# Fitting a nanobody to ATP synthase subunit F

The chemical problem at this site on ATP synthase subunit F, from Thermoproteota, was one of mixed demands. Leucines and valines on helices and strands lay among charged arginines and polar backbone groups. A nanobody had to cover greasy surface without leaving polar atoms stripped of water and short of a partner.

The target sequence: MAARRVVVVADTYTVYAFRLLGVEGYSVNSPREAARVVESLIPREDVGLVLLSAEYFDEAREAVDRFRRARSDAVIARLPTVREPGRPMDVQRELLRALGMG

The starting nanobody: QVQLQESGGGLVQAGGSLRLSCAASGQTSSINSMGWFRQAPGKEREFVALISLSSGKTYYADSVQGRFTISRDNAETTVYLQMNSLKPEDTAVYYCAAFVIRRGPIVGLTFYWGQGTQVTVSS

All structures and outcomes here were computed, with designs ranked on their predicted interfaces, and none was measured. Residues are numbered sequentially along each chain, not by an antibody scheme. Each trial mutated the parent, meaning the best nanobody so far.

## CDR3 and the target's first strand

The first trial changed Val107 to Pro and Phe111 to Leu, both in CDR3. Neither old residue had reliable contacts, because the starting design could not be placed with confidence. The pair ranked better and became the parent. Leu111 formed a backbone-to-backbone hydrogen bond with target Arg4 and rested against Gly48, while Pro107 grazed target Leu21 and Gly22. Proline may have stiffened the loop, or leucine may have fitted more easily, but their effects were not separated.

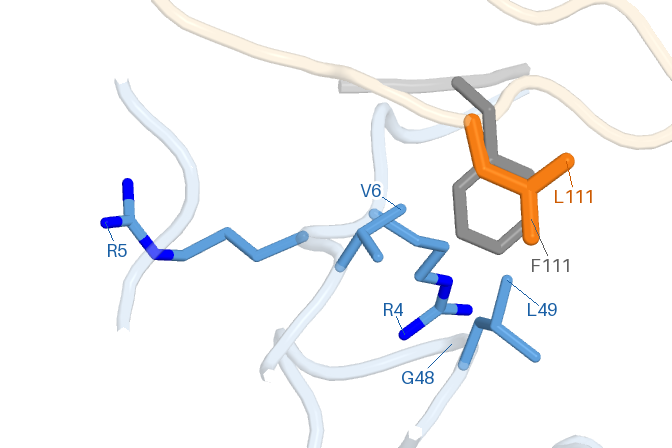
Phe111 to Leu is shown by target Arg4, Val6 and Gly48, with the old side chain gray, the new one orange and target residues blue. Throughout, dashed lines are the polar contacts of just the one model drawn; some don't hold up in repeat predictions, and the text doesn't count them.

Next came Thr110 to Pro and Tyr112 to Arg, replacing residues that both lay against target Ala3. This ranked far worse, and no dependable binding mode emerged. Proline may have distorted the backbone beside Leu111, or arginine may have been a poor substitute for a flat ring.

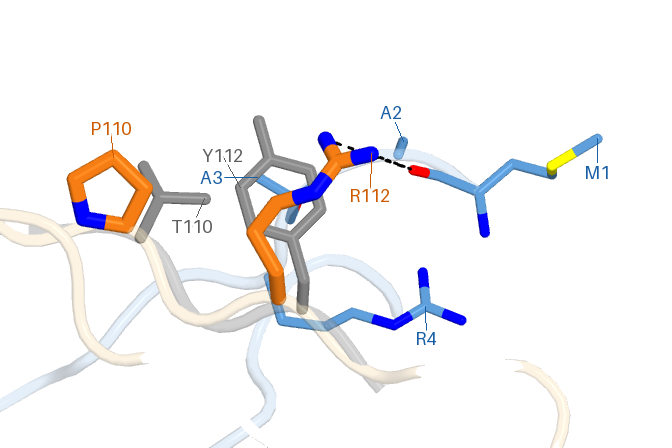
Thr110 to Pro and Tyr112 to Arg appear beside target Met1 through Arg4.

The third trial changed Gly108 to His and Leu111 to Pro. The glycine had only brushed target Leu21 and Gly22, whereas the leucine held the backbone bond to Arg4. The variant ranked far worse, with its placement uncertain. Proline has no amide hydrogen to donate, which suits strand pairing poorly, although histidine's bulk could also have mattered.

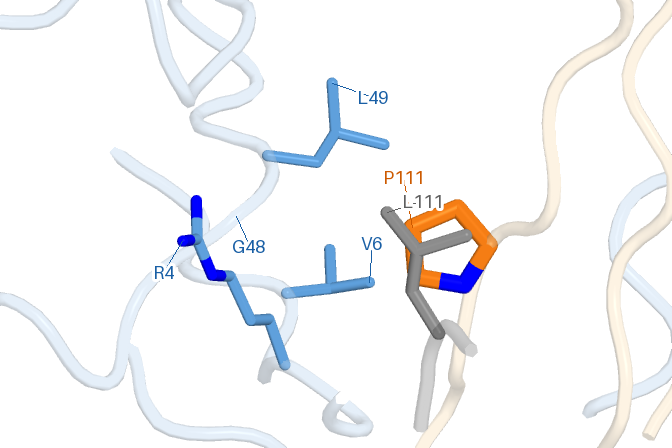
Leu111 to Pro is drawn with target Arg4, Val6, Gly48 and Leu49.

Then Leu111 to Phe was combined with Tyr112 to Ser, altering the residue beside target Arg4 and Gly48 and the ring on Ala3. The result ranked worse. Phe111 kept the backbone bond and touched target Arg4, Val6, Gly48 and Leu49, and binder Pro107 settled against target Leu21, but Ser112 scarcely reached Ala3. Losing the tyrosine may have outweighed the added packing, or the larger residue at 111 may have fitted less comfortably.

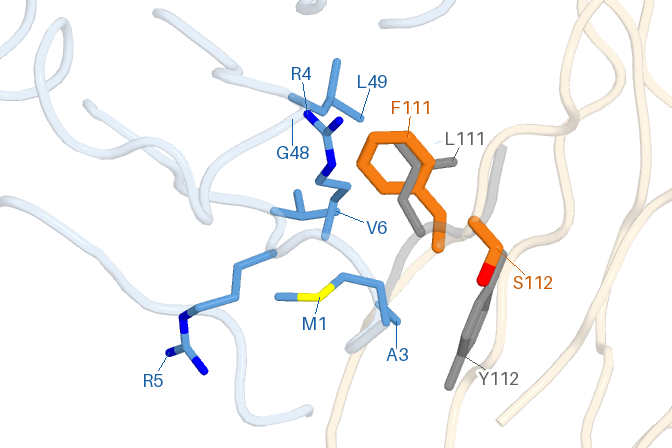
Leu111 to Phe and Tyr112 to Ser are shown near target Ala3, Arg4, Val6 and Leu49.

## CDR2 and CDR3, between helix and strand

Ser52 to Tyr, at a CDR2 position with no consistent contact, came with Leu111 to Gly, beside target Arg4 and Gly48. Together they ranked far worse and left the complex poorly defined. Glycine removes packing surface and loosens the backbone, a plausible cost, though the tyrosine might also have crowded the interface.

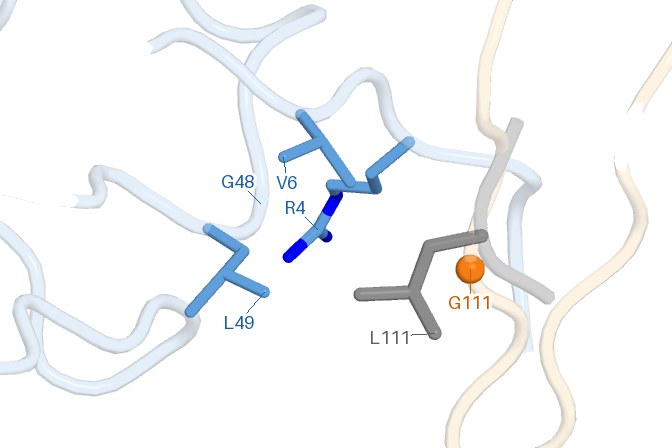
Leu111 to Gly is seen against target Arg4, Val6, Gly48 and Leu49.

The following trial made Ser52 to Thr at that same unengaged position, and Thr110 to Ile next to target Ala3. It ranked about level, so the parent stayed. Thr52 reached target Leu96, and Ile110 touched Ala3 and Arg5. Binder Phe99 gained contact with target Val6, while binder Leu109 bonded to the Val6 backbone and met Leu95. These additions did not explain the unchanged ranking.

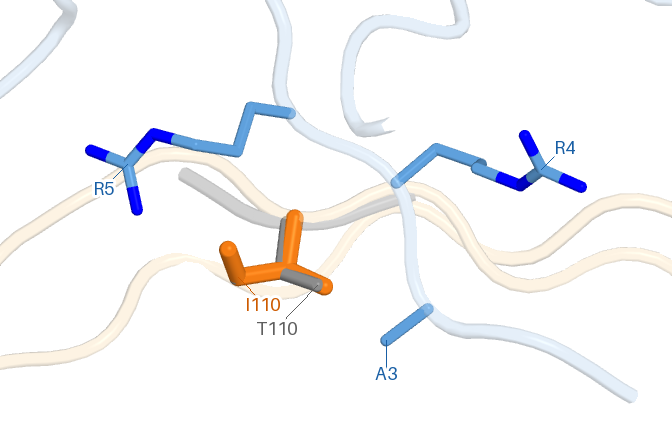
Thr110 to Ile is shown alongside target Ala3, Arg4 and Arg5.

Tyr59 to Lys replaced a CDR2 ring lying on target Leu96, and Leu111 to Ile reshaped the residue at target Arg4 and Gly48. This design ranked worse and could not be positioned reliably. A charge beside leucine could have been unfavorable, as could isoleucine's branching close to the backbone.

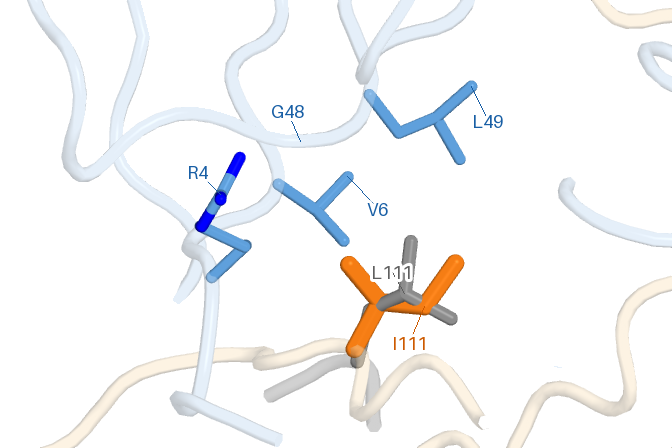
Leu111 to Ile appears with target Arg4, Val6, Gly48 and Leu49.

Leu50 to Met altered another CDR2 contact with target Leu96, accompanied by Thr110 to Glu at target Ala3. The pair ranked better, and both mutations were carried forward. Each new residue kept the old partner, and binder Phe99 gained packing against target Val6 and Leu95. Flexible methionine perhaps let the hydrophobic surfaces settle together, while glutamate may have suited the arginine-bearing strand, although no salt bridge to it appeared.

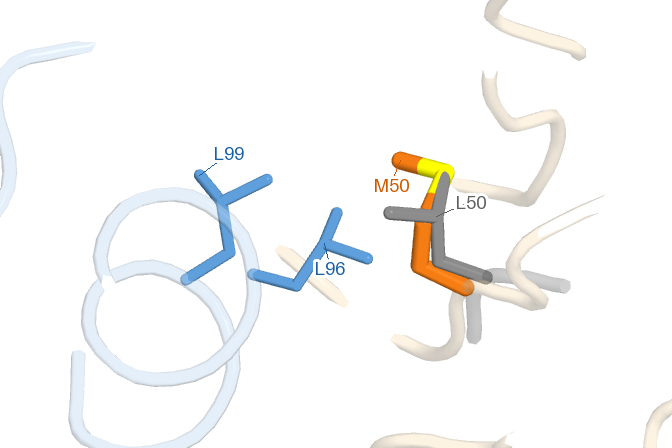
Leu50 to Met is drawn beside target Leu96 and Leu99.

## The nonpolar face and its neighboring strand

Leu109 to Asn was tried alone. This CDR3 leucine had nestled against target Val6 and Val23, with a backbone hydrogen bond to Val6. The mutation ranked far worse, and the prediction no longer settled on a pose. Asparagine is roughly leucine's size, so the likely trouble was a polar amide facing valines that could not replace its water.

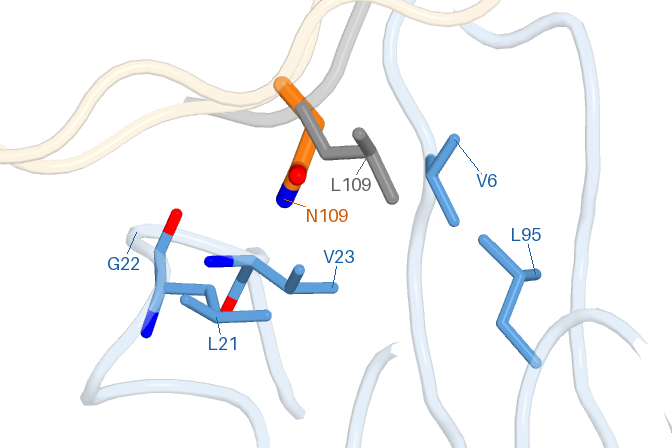
Leu109 to Asn is laid onto the parent's pose, near target Val6, Leu21, Val23 and Leu95.

Tyr59 to Phe removed the hydroxyl from a ring touching target Leu96 and Arg97, while Ile101 to Val shortened a CDR3 side chain on target Gln92. These ranked worse. Phe59 retained both partners, but Val101 lost Gln92 and only skimmed Leu21. The shorter reach was a reasonable suspect, without excluding a role for the hydroxyl.

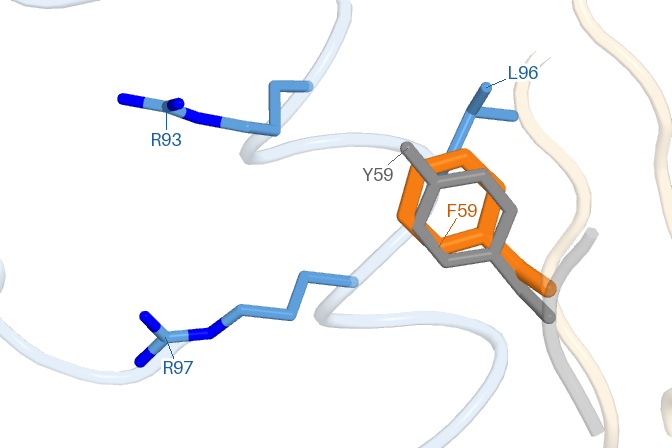
Tyr59 to Phe is shown with target Arg93, Leu96 and Arg97.

Back at the strand, Glu110 to Thr and Leu111 to Pro changed the residues meeting target Ala3, Arg4 and Gly48. The design ranked far worse. It adopted a different pose, with Thr110 hydrogen-bonded to the target's Arg4 backbone and Pro111 against Val6 and Leu49. Position 111 had lost its backbone bond, again suggesting that proline disrupted the pairing.

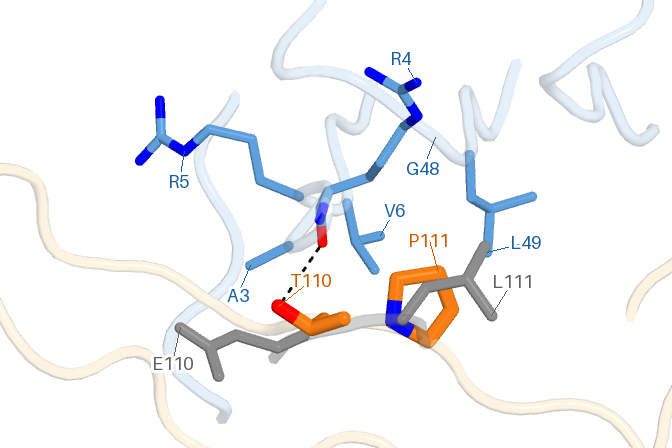
Glu110 to Thr and Leu111 to Pro appear near target Ala3, Arg4, Val6 and Leu49.

Leu109 to Ser then revisited the contact with target Val6 and Val23. It ranked far worse than the parent and gave no trustworthy placement. With both serine and asparagine tested alone, the simplest inference was that this position needed nonpolar bulk.

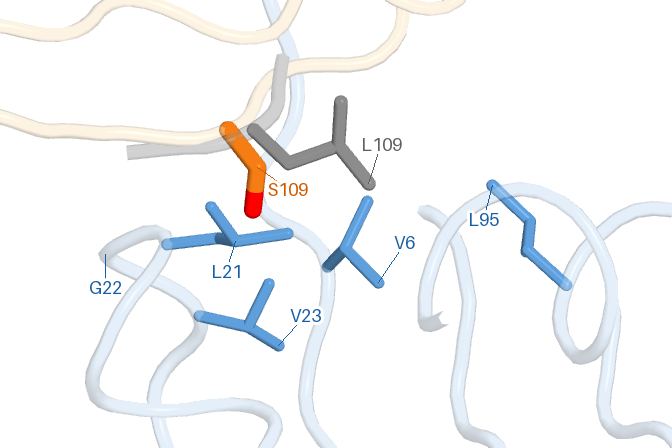
Leu109 to Ser is drawn among target Val6, Leu21, Val23 and Leu95.

Phe99 to Tyr added a hydroxyl to a CDR3 ring surrounded by target Val6, Leu49, Leu95 and Leu99. With it came Leu111 to Met, at target Arg4 and Gly48. The combination ranked far worse, and its contacts could not be assigned. Burying a hydroxyl among hydrocarbons was probably costly, but methionine's share remained unknown.

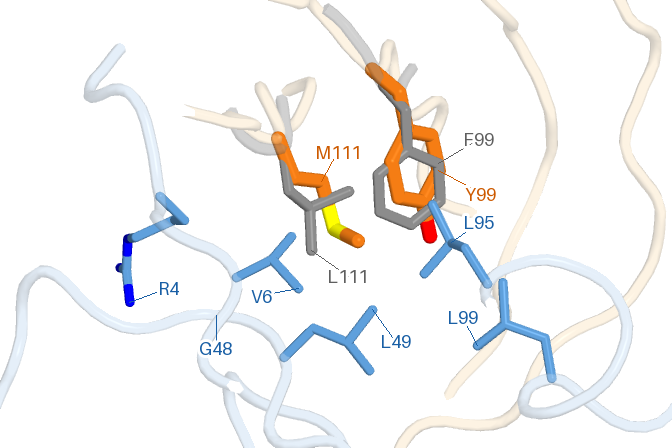
Phe99 to Tyr and Leu111 to Met are shown with target Arg4, Val6, Leu49, Leu95 and Leu99.

## CDR1 and the middle of CDR3

In CDR1, Asn32 to Ser shortened a residue that hydrogen-bonded to target Gln92. This single mutation ranked better and entered the parent. Ser32 made only glancing contact with Gln92, so the contacts offered no clear explanation. A smaller residue may simply have been easier to accommodate.

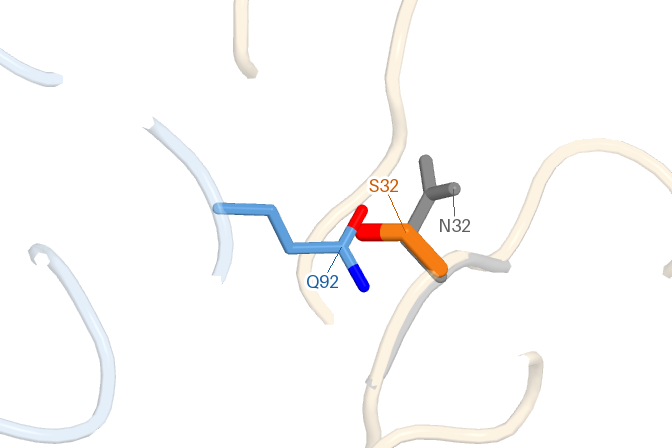
Asn32 to Ser is seen next to target Gln92.

Ser32 to Asn, at that light Gln92 contact, was then paired with Pro105 to Ile, where the proline had no stable target partner. The pair ranked far worse. Asn32 regained its hydrogen bond and pressed against Gln92, while Ile105 stayed unengaged. Binder Tyr59 lost target Arg97, and binder Gln115 lost target Met1. Undoing the previous gain probably contributed, and removing proline may have loosened CDR3.

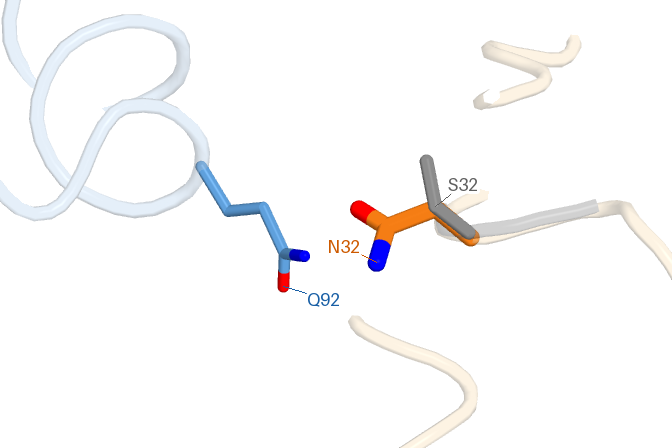
Ser32 to Asn is drawn with target Gln92.

Val100 to Ser changed a residue with no lasting target contact, and Gly108 to Ser changed one that brushed target Leu21 and Gly22. The design ranked better, and both were kept. The serines touched the target no more than their predecessors had. However, binder Phe99 gained target Leu96, binder Ile101 packed against target Gln92, and binder Pro107 formed a backbone hydrogen bond with target Gly22. The benefit seemed indirect, perhaps through the loop's shape.

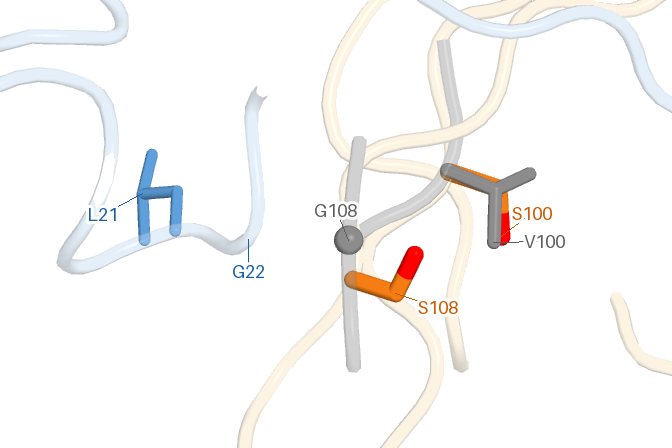
Val100 to Ser and Gly108 to Ser are shown with target Leu21 and Gly22.

## The interface as a whole

That design was the best overall, ranking far better than the start, with a confidently predicted interface. It carried Asn32 to Ser, Leu50 to Met, Val100 to Ser, Val107 to Pro, Gly108 to Ser, Thr110 to Glu and Phe111 to Leu.

Its sequence: QVQLQESGGGLVQAGGSLRLSCAASGQTSSISSMGWFRQAPGKEREFVAMISLSSGKTYYADSVQGRFTISRDNAETTVYLQMNSLKPEDTAVYYCAAFSIRRGPIPSLELYWGQGTQVTVSS

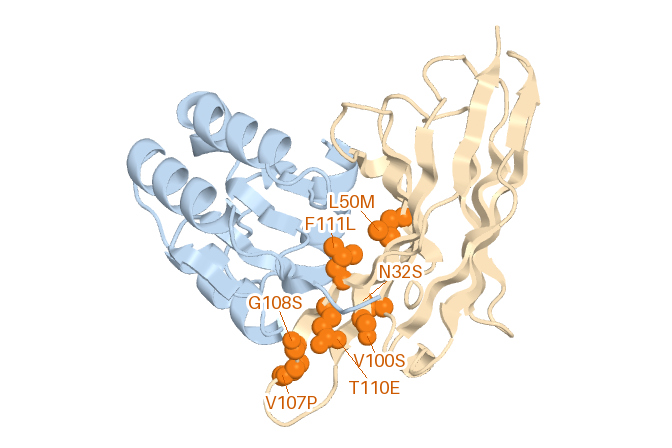
The whole complex shows the target in pale blue and the binder in pale orange, with side chains that differ from the start as orange spheres.

In this model, binder Ser32 hydrogen-bonded to target Gln92, and the backbone partner of binder Leu109 was target Leu21. The unmutated framework contributed too: Phe37, Phe47 and Trp113 between them covered target Val75 and Leu99, and Glu44 formed a salt bridge with target Arg68.

For this target, the predictions favored a CDR3 that paired its backbone with Arg4, Leu21 and Gly22 while covering nearby hydrocarbon. That meant nonpolar bulk at binder position 109 and, on evidence from paired mutations, leucine at 111 and phenylalanine at 99. Binder Met50, Tyr59 and Ile101 supplied packing along the target helix, Tyr112 covered the target's opening alanines, and a small serine was preferred at 32. The predictions argued against polar groups at 109 and probably 99, against designs with proline at 110 or 111 or glycine at 111, and against assuming that an added contact would improve a design.